Reading a Nanobody Interface on a DUF302 Domain Protein

The target is a DUF302 domain-containing protein from Acidilobus, and the chain used here may be only one domain of it. The binder is a nanobody, a single antibody domain that reaches its target mostly through three loops, CDR1, CDR2 and CDR3. Structures and outcomes alike are computed, not measured, so experiments could show different effects on binding.

Target sequence: MKKIAAEAREVVKEIRDLGYRCSEPEDVGDCLESYVELDDNVVRLVFLQPRYTDLILVKLTDEVSGCEEAIYSPRGLYVLANNPREAADAIISKAKMLIAKPRSGPS

Starting nanobody sequence: QVQLQESGGGLVQPGGSLRLSCAASGFTISGRFLRWYRQAPGEEREFVAFIAARTGTTNYADSVKGRFTISRDNGKNTLYLQMNSLKPEDTAVYFCVAEDPAGVRSWGQGTQVTVSS

Co-folded model of the target and the binder:
Amino acid sequence: MKKIAAEAREVVKEIRDLGYRCSEPEDVGDCLESYVELDDNVVRLVFLQPRYTDLILVKLTDEVSGCEEAIYSPRGLYVLANNPREAADAIISKAKMLIAKPRSGPS
Amino acid sequence: QVQLQESGGGLVQPGGSLRLSCAASGFTISGRFLRWYRQAPGEEREFVAFIAARTGTTNYADSVKGRFTISRDNGKNTLYLQMNSLKPEDTAVYFCVAEDPAGVRSWGQGTQVTVSS
Repeated sequence: MKKIAAEAREVVKEIRDLGYRCSEPEDVGDCLESYVELDDNVVRLVFLQPRYTDLILVKLTDEVSGCEEAIYSPRGLYVLANNPREAADAIISKAKMLIAKPRSGPS
Repeated sequence: QVQLQESGGGLVQPGGSLRLSCAASGFTISGRFLRWYRQAPGEEREFVAFIAARTGTTNYADSVKGRFTISRDNGKNTLYLQMNSLKPEDTAVYFCVAEDPAGVRSWGQGTQVTVSS
């Protein structure tokens, strides 16, 4: 868990460097989460520890739930990246896709 | 000087309601990420609710979803937590937290909520 927290902080730093407000990663029980603002929207980032790789794994969701429901919800998008800058770029790109489509209820 | 002051805690019967307030001074909440946390004796602090003050977007812990409502009034510089259908397991000290865009956090002193028959 130390590695995932350090990587999450670096990802958030890269997101901030790209010009977006992003909250500090928080251990909220069963997951590590952060929130990124895009204009009038907020997307939740759930940082996950992959079991068989050192890649950075992040679930993006607009679902307001606890860790378990957020992780298993069919809503949202995943980012798998080699480093924090790659993760931040993919997070912003996919966050824009998530808020642009009316797939999430109640939207 | 940056300060957060919680109020509204107290003793309530199961099934009852309380409304917590968190008054901010020395900064404006409108540009902050805001949260409520709680801590029961002998336990770690537990996330309760989140609100992005600028957009009004909220999130809740599973254990309180549907019962608690986080809100804010940017004009009064105050964060709220409406707690309904209270259970003995909600007994804790409740803290408000404000986080600036750089991730710097300010914590309140806490207010005690006790749910007992």

Residues are numbered sequentially along each chain as shown, not by an antibody scheme. The site on the target combines a helix residue, R16, with a loop running from R21 to D30 and a strand surface that includes E33, Y35, E37 and V42. It is rich in acids (E24, E26, E33, E37), has basic spots at R16 and R21, and offers less polar surface at Y35 and V42.

In the starting model, binder F33 in CDR1 rests against target R21, C22, S23 and E37. In CDR2, F50 covers Y35, R54 forms a salt bridge with E37, T55 and T57 touch V42, and N59 hydrogen-bonds to Y35. In CDR3, E99 meets S23 and E24, the backbones of P101 and A102 hydrogen-bond to R16, and R105 pairs with E26. Each step below is compared with the working design, the best one so far.

Step 1. The replacements are F33Y + N59D + P101W, one in each CDR. Together they are predicted to be damaging, and the working design stays as it was. F33 had covered R21, C22, S23 and E37, N59 had bonded to Y35 and touched V64, and P101 had offered its backbone to R16. The model places none of the new side chains reliably. An acid at 59 may sit poorly near E33, but the trio cannot be separated here.

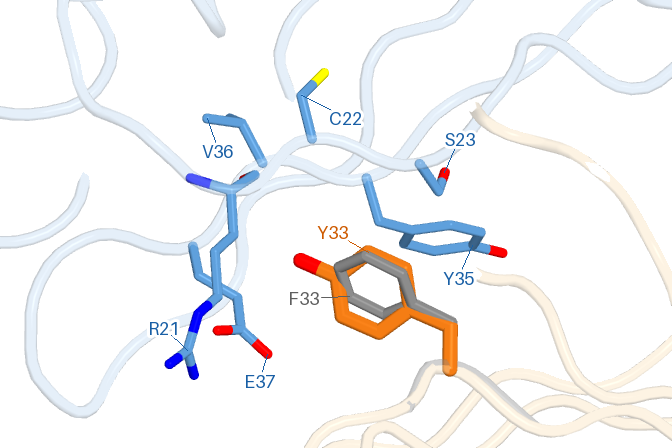
Binder F33Y, laid onto the earlier design's pose, near target R21, C22, S23 and E37, with the old side chain gray, the new one orange and target residues blue. Only one of the repeated predictions is pictured each time, with dashes for its possible hydrogen bonds; some don't hold up in repeat predictions, and the text doesn't count them.

Step 2. F50R + R54T changes two CDR2 residues. By the model this pair is much less likely to bind, so it is not carried forward. F50 had lain on the ring of Y35, while R54 had paired with E37 and hydrogen-bonded to the backbone of D39. Threonine has no charge with which to replace that salt bridge, a probable part of the loss, though the placement of both new residues is uncertain.

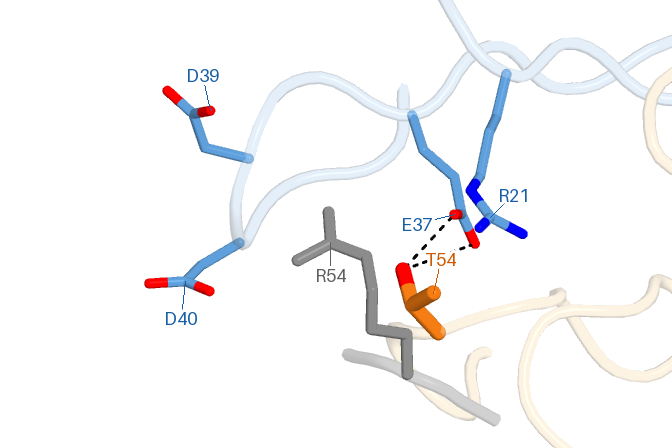
Binder R54T near target R21, E37, D39 and D40.

Step 3. Next comes F33L + N59R, in CDR1 and CDR2. The pair is predicted to be severely damaging, and the working design is kept. Leucine is still greasy but lacks the aromatic ring that F33 set against R21, C22, S23 and E37, which may matter. Arginine takes the place of an asparagine that bonded to Y35 and touched V64. Neither new contact can be read with confidence, and the two effects remain entangled.

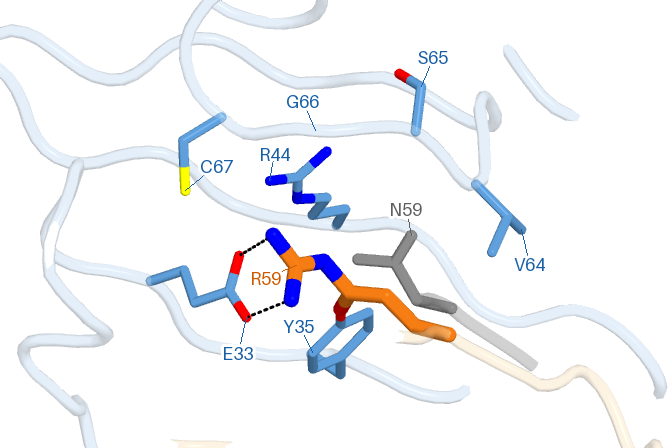
Binder N59R near target E33, Y35, R44 and V64.

Step 4. F50I is a single replacement in CDR2. It is predicted to be damaging, and the working design does not change. The old phenylalanine lay against target Y35. Isoleucine is also hydrophobic but is not aromatic, so a likely reason is the loss of ring-to-ring contact with that tyrosine. The model does not settle where the isoleucine goes.

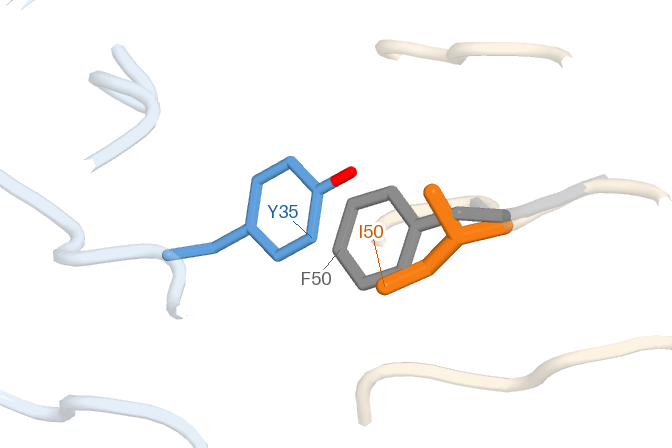
Binder F50I, laid onto the earlier design's pose, beside target Y35.

Step 5. F33N + R35K alters two CDR1 positions. The model rates the pair much less likely to bind, and it is dropped. Asparagine is small and polar where F33 had spread over R21, C22, S23 and E37, so lost hydrophobic surface is a reasonable suspect. R35 had only slight contact with S23, E24 and E26, and lysine keeps its positive charge. The new contacts are unresolved, and the share of each replacement is unknown.

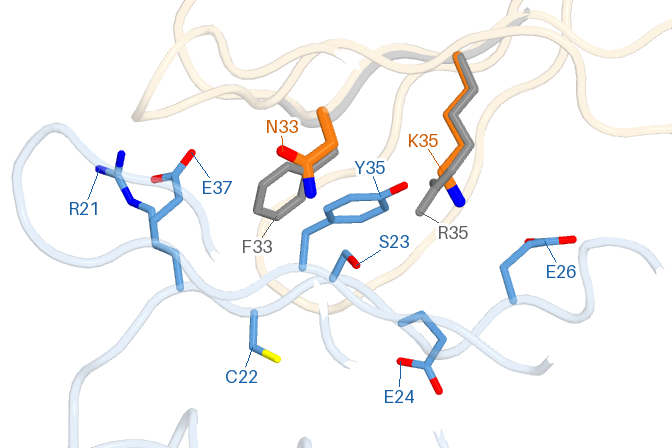
Binder F33N and R35K, laid onto the earlier design's pose, near target R21, C22, S23, E24 and E26.

Step 6. Here F33S + N59I + G103N touches all three CDRs. The trio is predicted to be heavily damaging, leaving the working design in place. Serine is far smaller than the phenylalanine it replaces, and isoleucine cannot make the side-chain hydrogen bond that N59 made to Y35. Either could contribute. G103 had lain only lightly against R16 and E24. No new side chain has a dependable position.

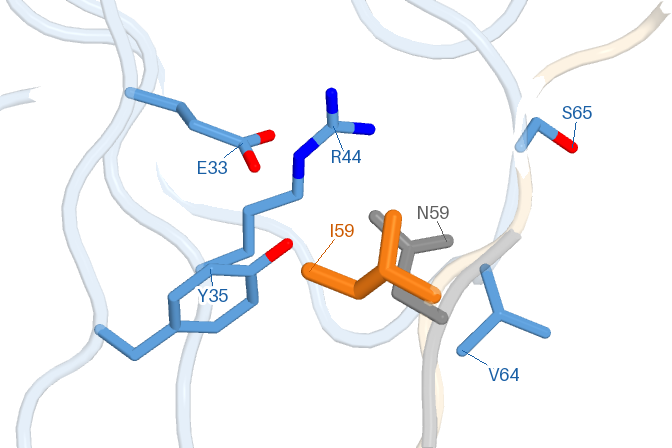
Binder N59I, laid onto the earlier design's pose, near target E33, Y35, R44 and V64.

Step 7. F33S is now tested alone. This single replacement is predicted to be strongly damaging, and the working design remains. Because nothing else changes, the predicted loss belongs to position 33. The phenylalanine had covered R21, C22, S23 and E37; serine is probably too small and polar to fill that place, although its own contacts are not clearly modelled.

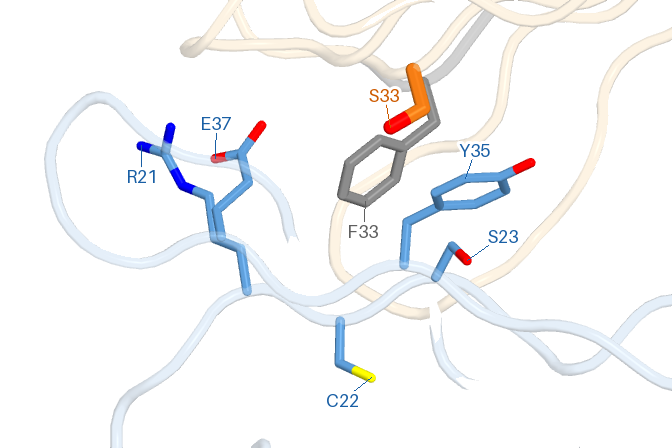
Binder F33S, laid onto the earlier design's pose, near target R21, C22, S23 and E37.

Step 8. A52Y is a single replacement in CDR2. It is predicted to be advantageous, and it becomes the working design. Alanine had only grazed E37. Tyrosine hydrogen-bonds to E37 and also lies against E37 and V42, so its mix of polar group and aromatic surface plausibly suits this spot. There is a cost nearby: F33 no longer touches E37, and R54 gives up its hydrogen bond to the backbone of D39.

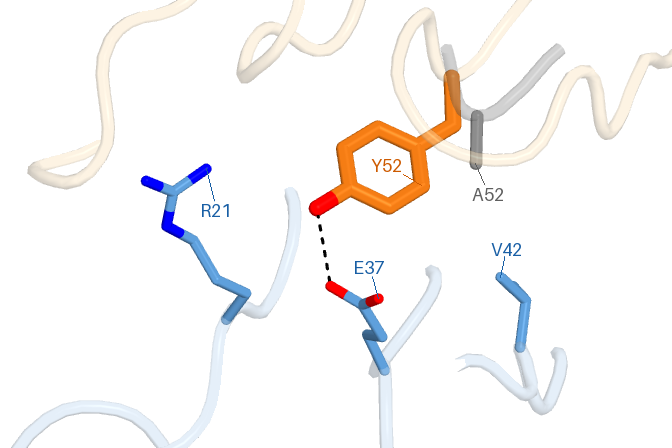
Binder A52Y near target R21, E37 and V42.

Step 9. G31R + Y52S + P101V changes one residue in each CDR. By the model the trio is much less likely to bind, and Y52 stays. Serine is too small to offer the aromatic surface that Y52 laid on E37 and V42, a likely contributor. G31 and P101 had used their backbones to bond R21 and R16. The fate of those bonds is unclear, and so is the blame among the three.

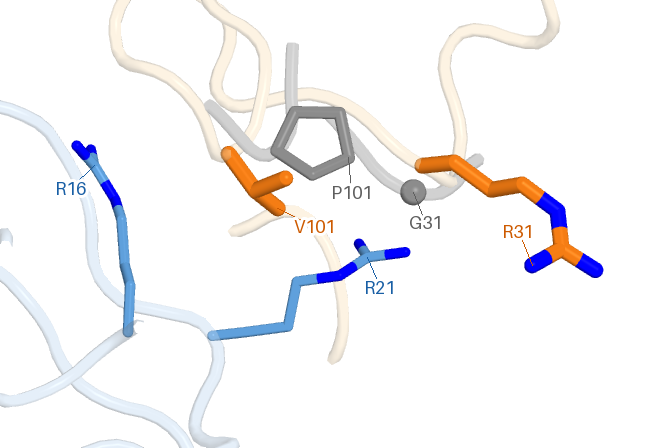
Binder G31R and P101V, laid onto the earlier design's pose, near target R16 and R21.

Step 10. E99N is a lone replacement in CDR3. It is predicted to be severely damaging, so E99 is retained. In the working design this glutamate forms a salt bridge with R16, touches S23 and E24, and hydrogen-bonds to the backbone of E24. Asparagine is polar but uncharged, and losing the charge pairing with R16 is the simplest explanation. Its new position is not well defined.

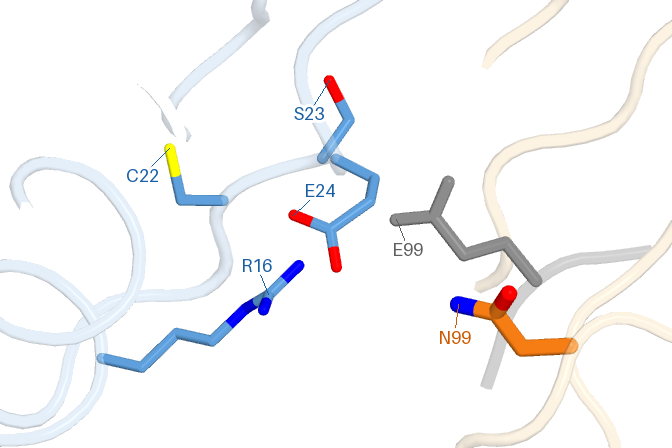
Binder E99N, laid onto the earlier design's pose, near target R16, C22, S23 and E24.

Step 11. N59D is tried by itself in CDR2. It is predicted to be damaging, and N59 is kept. Asparagine had bonded to E33 and Y35 and touched V64. Aspartate holds on to Y35 and gains a salt bridge with R44, but its negative charge now sits near that of E33. That repulsion, with the lost E33 bond, may outweigh the gain.

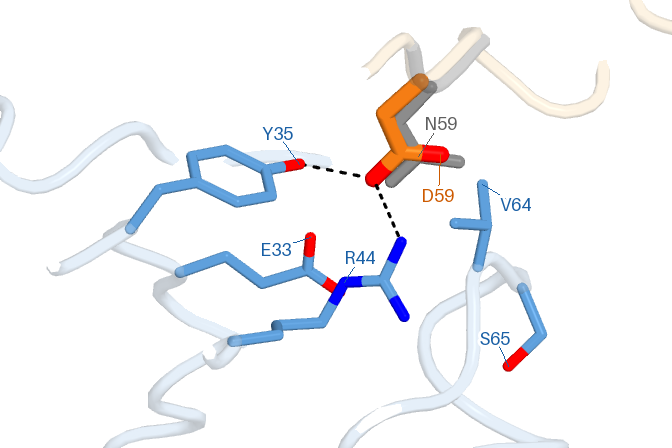
Binder N59D near target E33, Y35, R44 and V64.

Step 12. T57I + R105F joins a CDR2 change to one in CDR3. The pair is predicted to be advantageous, and both replacements enter the working design. T57 had touched only V42, whereas I57 reaches Y35, V42 and V64, and its greasier side chain seems a good match for them. R105 gives up a salt bridge with E26, and F105 rests on E24 instead. Nearby, F47 gains contact with E26 as Y37 loses some. No step separates the two replacements.

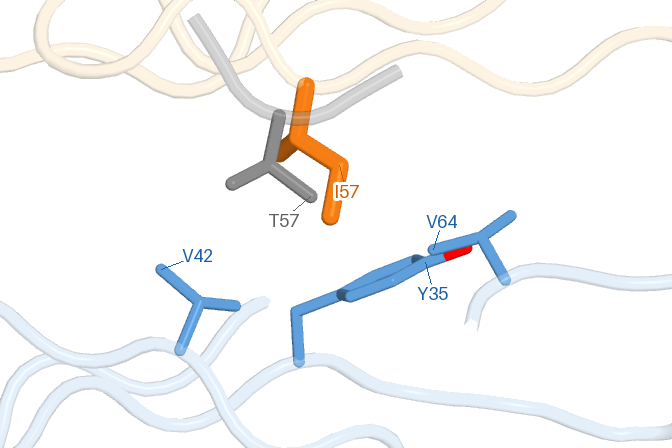
Binder T57I near target Y35, V42 and V64.

Step 13. The replacements Y52I + N59G + F105I span CDR2 and CDR3. They are predicted to be very damaging as a group, and none is adopted. Isoleucine cannot hydrogen-bond to E37 through its side chain as Y52 did, and glycine has no side chain to replace N59's bonds to E33 and Y35. These losses probably add up. F105 had lain on E24, but the new contacts are uncertain at all three positions.

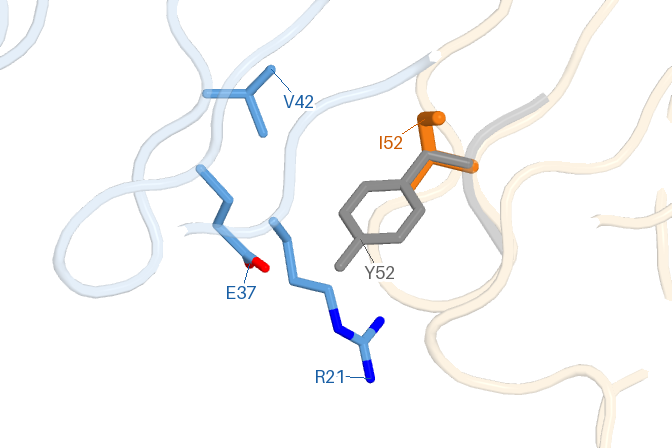
Binder Y52I, laid onto the earlier design's pose, near target R21, E37 and V42.

Step 14. R35F + N59D + A102Q again touches every CDR. The model finds the trio much less likely to bind, and the working design stands. R35 had formed a salt bridge with E26 and hydrogen-bonded to the backbone of E24; phenylalanine has no charge to offer that acid, a probable weakness. N59D was unfavorable alone in step 11. A102 had bonded to R16 through its backbone, and the effect of glutamine there is unresolved.

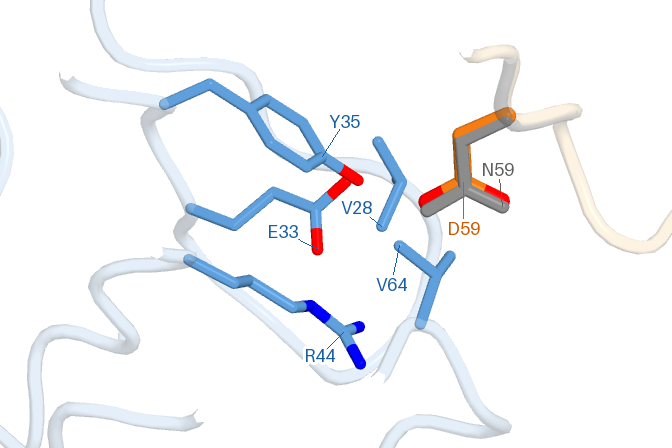
Binder N59D, laid onto the earlier design's pose, near target V28, E33, Y35, R44 and V64.

Step 15. G31A + I57P pairs a CDR1 change with one in CDR2. It is predicted to be strongly damaging and is not carried forward. A31 keeps the backbone bond to R21. P57 still meets V42 but loses Y35 and V64, so reduced hydrophobic contact is a plausible cause. Elsewhere, R35 touches E26 but no longer forms its salt bridge, and F47 loses E26. The replacements are not tested apart.

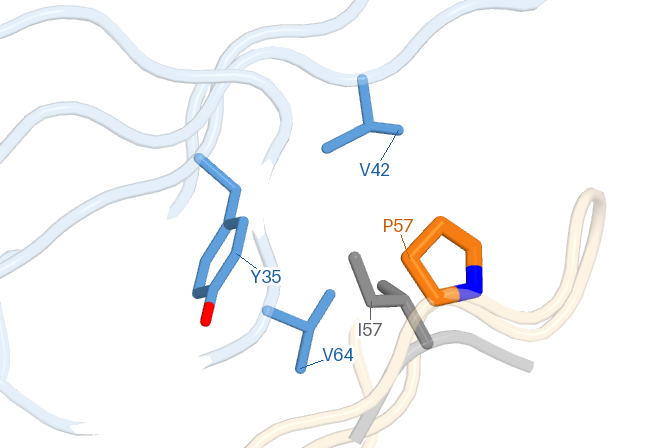
Binder I57P near target Y35, V42 and V64.

Step 16. R54N + A102H + G103D covers CDR2 and CDR3. By the model this trio is far less likely to bind, and the working design is unchanged. R54 had formed salt bridges with E37 and D40; asparagine has no charge to keep them, which likely hurts. A102 had bonded to R16 through its backbone, and G103 had made only faint contact with R16 and E24. The new arrangement is unclear at each site.

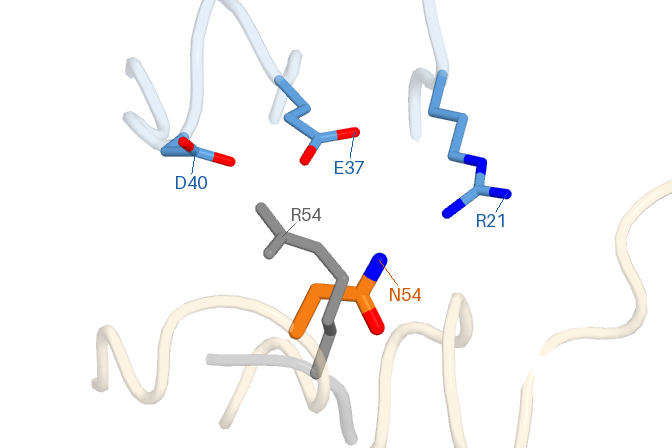
Binder R54N near target R21, E37 and D40.

Step 17. R35K + G103N changes CDR1 and CDR3. The pair is predicted to be severely damaging, and neither is kept. K35 preserves both the salt bridge with E26 and the hydrogen bond to the backbone of E24, so its own contacts do not explain the result. N103 makes no lasting contact with the target. Elsewhere, E99 loses its salt bridge with R16 and its touch on S23, and I57 loses Y35. The broken charge pair may matter most, despite new contacts from Y37 to E26, R54 to D40 and the backbone of D62 to that of V28.

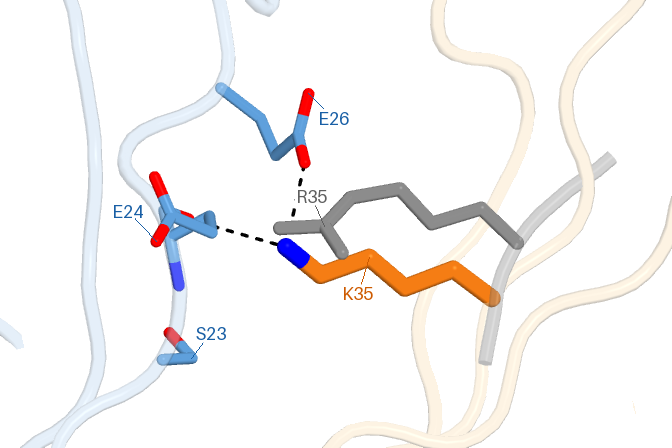
Binder R35K near target S23, E24 and E26.

Step 18. G31D + T55S + N59S alters one CDR1 and two CDR2 positions. The trio is predicted to be advantageous and becomes the working design. D31 keeps the backbone bond to R21, and S55 still brushes V42 but not E37. S59 keeps its bond to E33 and touches Y35 without bonding to it. P101 gains contact with R21, while R54 loses its salt bridge with D40. These mixed contacts do not clearly explain the gain, nor which replacement brings it.

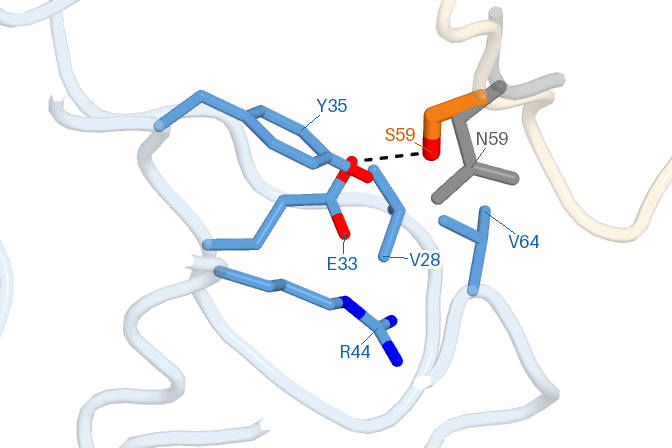
Binder N59S near target V28, E33, Y35, R44 and V64.

Step 19. R54D is a single replacement in CDR2. It is predicted to be damaging, and R54 is kept. Arginine had formed a salt bridge with E37, while aspartate puts a second negative charge beside that acid, so repulsion is the likely reason. A new contact between R35 and E26 does not make up for it.

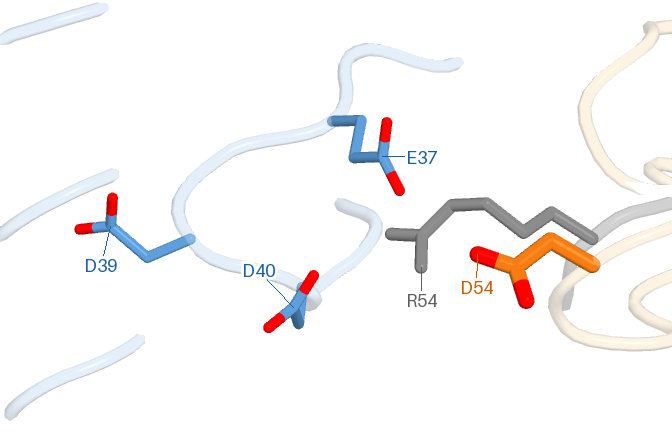
Binder R54D near target E37, D39 and D40.

The overall best is therefore the design from step 18, which is predicted to be far more likely to bind than the start. It carries G31D + A52Y + T55S + T57I + N59S + R105F.

Final nanobody sequence: QVQLQESGGGLVQPGGSLRLSCAASGFTISDRFLRWYRQAPGEEREFVAFIYARSGITSYADSVKGRFTISRDNGKNTLYLQMNSLKPEDTAVYFCVAEDPAGVFSWGQGTQVTVSS

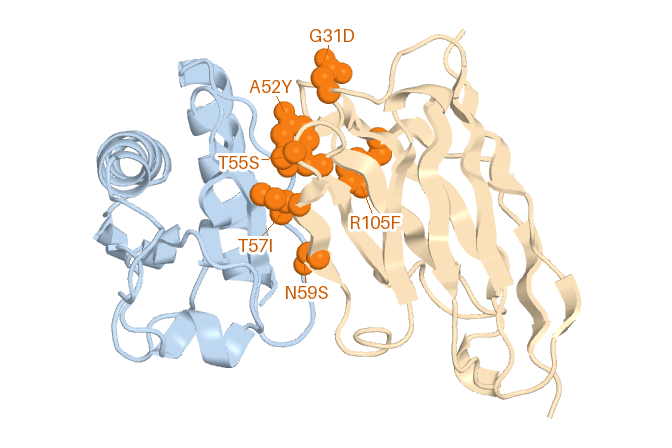
The whole final complex, with the target pale blue, the binder pale orange and the side chains that differ from the start as orange spheres.

What does this target want from a binder? The predictions favor aromatic residues at the center. F33 covers R21, C22 and S23, and serine there is costly even alone; tyrosine, leucine and asparagine appear only in losing groups. F50 suits Y35 better than isoleucine does. Y52 is the clearest gain, since it arrives alone and both bonds to E37 and covers V42.

Charge should oppose charge. R54 answers E37, and aspartate there is unfavorable. E99 answers R16, and asparagine is a poor substitute. R35 pairs with E26, though its replacements were never tested alone, and lysine kept that pairing within a losing pair.

At 57, a hydrophobic side chain facing Y35, V42 and V64 looks promising, as does F105 on E24, but they came together and share the credit. At 59, a small polar residue that can bond to E33 seems suitable, while aspartate, close to that acid, is best avoided. S59 shares its gain with D31 and S55.

P101 and A102 met R16 through their backbones in the start, and A102 still does, while P101 now touches R21. Changes at these two positions and at G103 appeared only in losing groups, so caution there is sensible but not proven.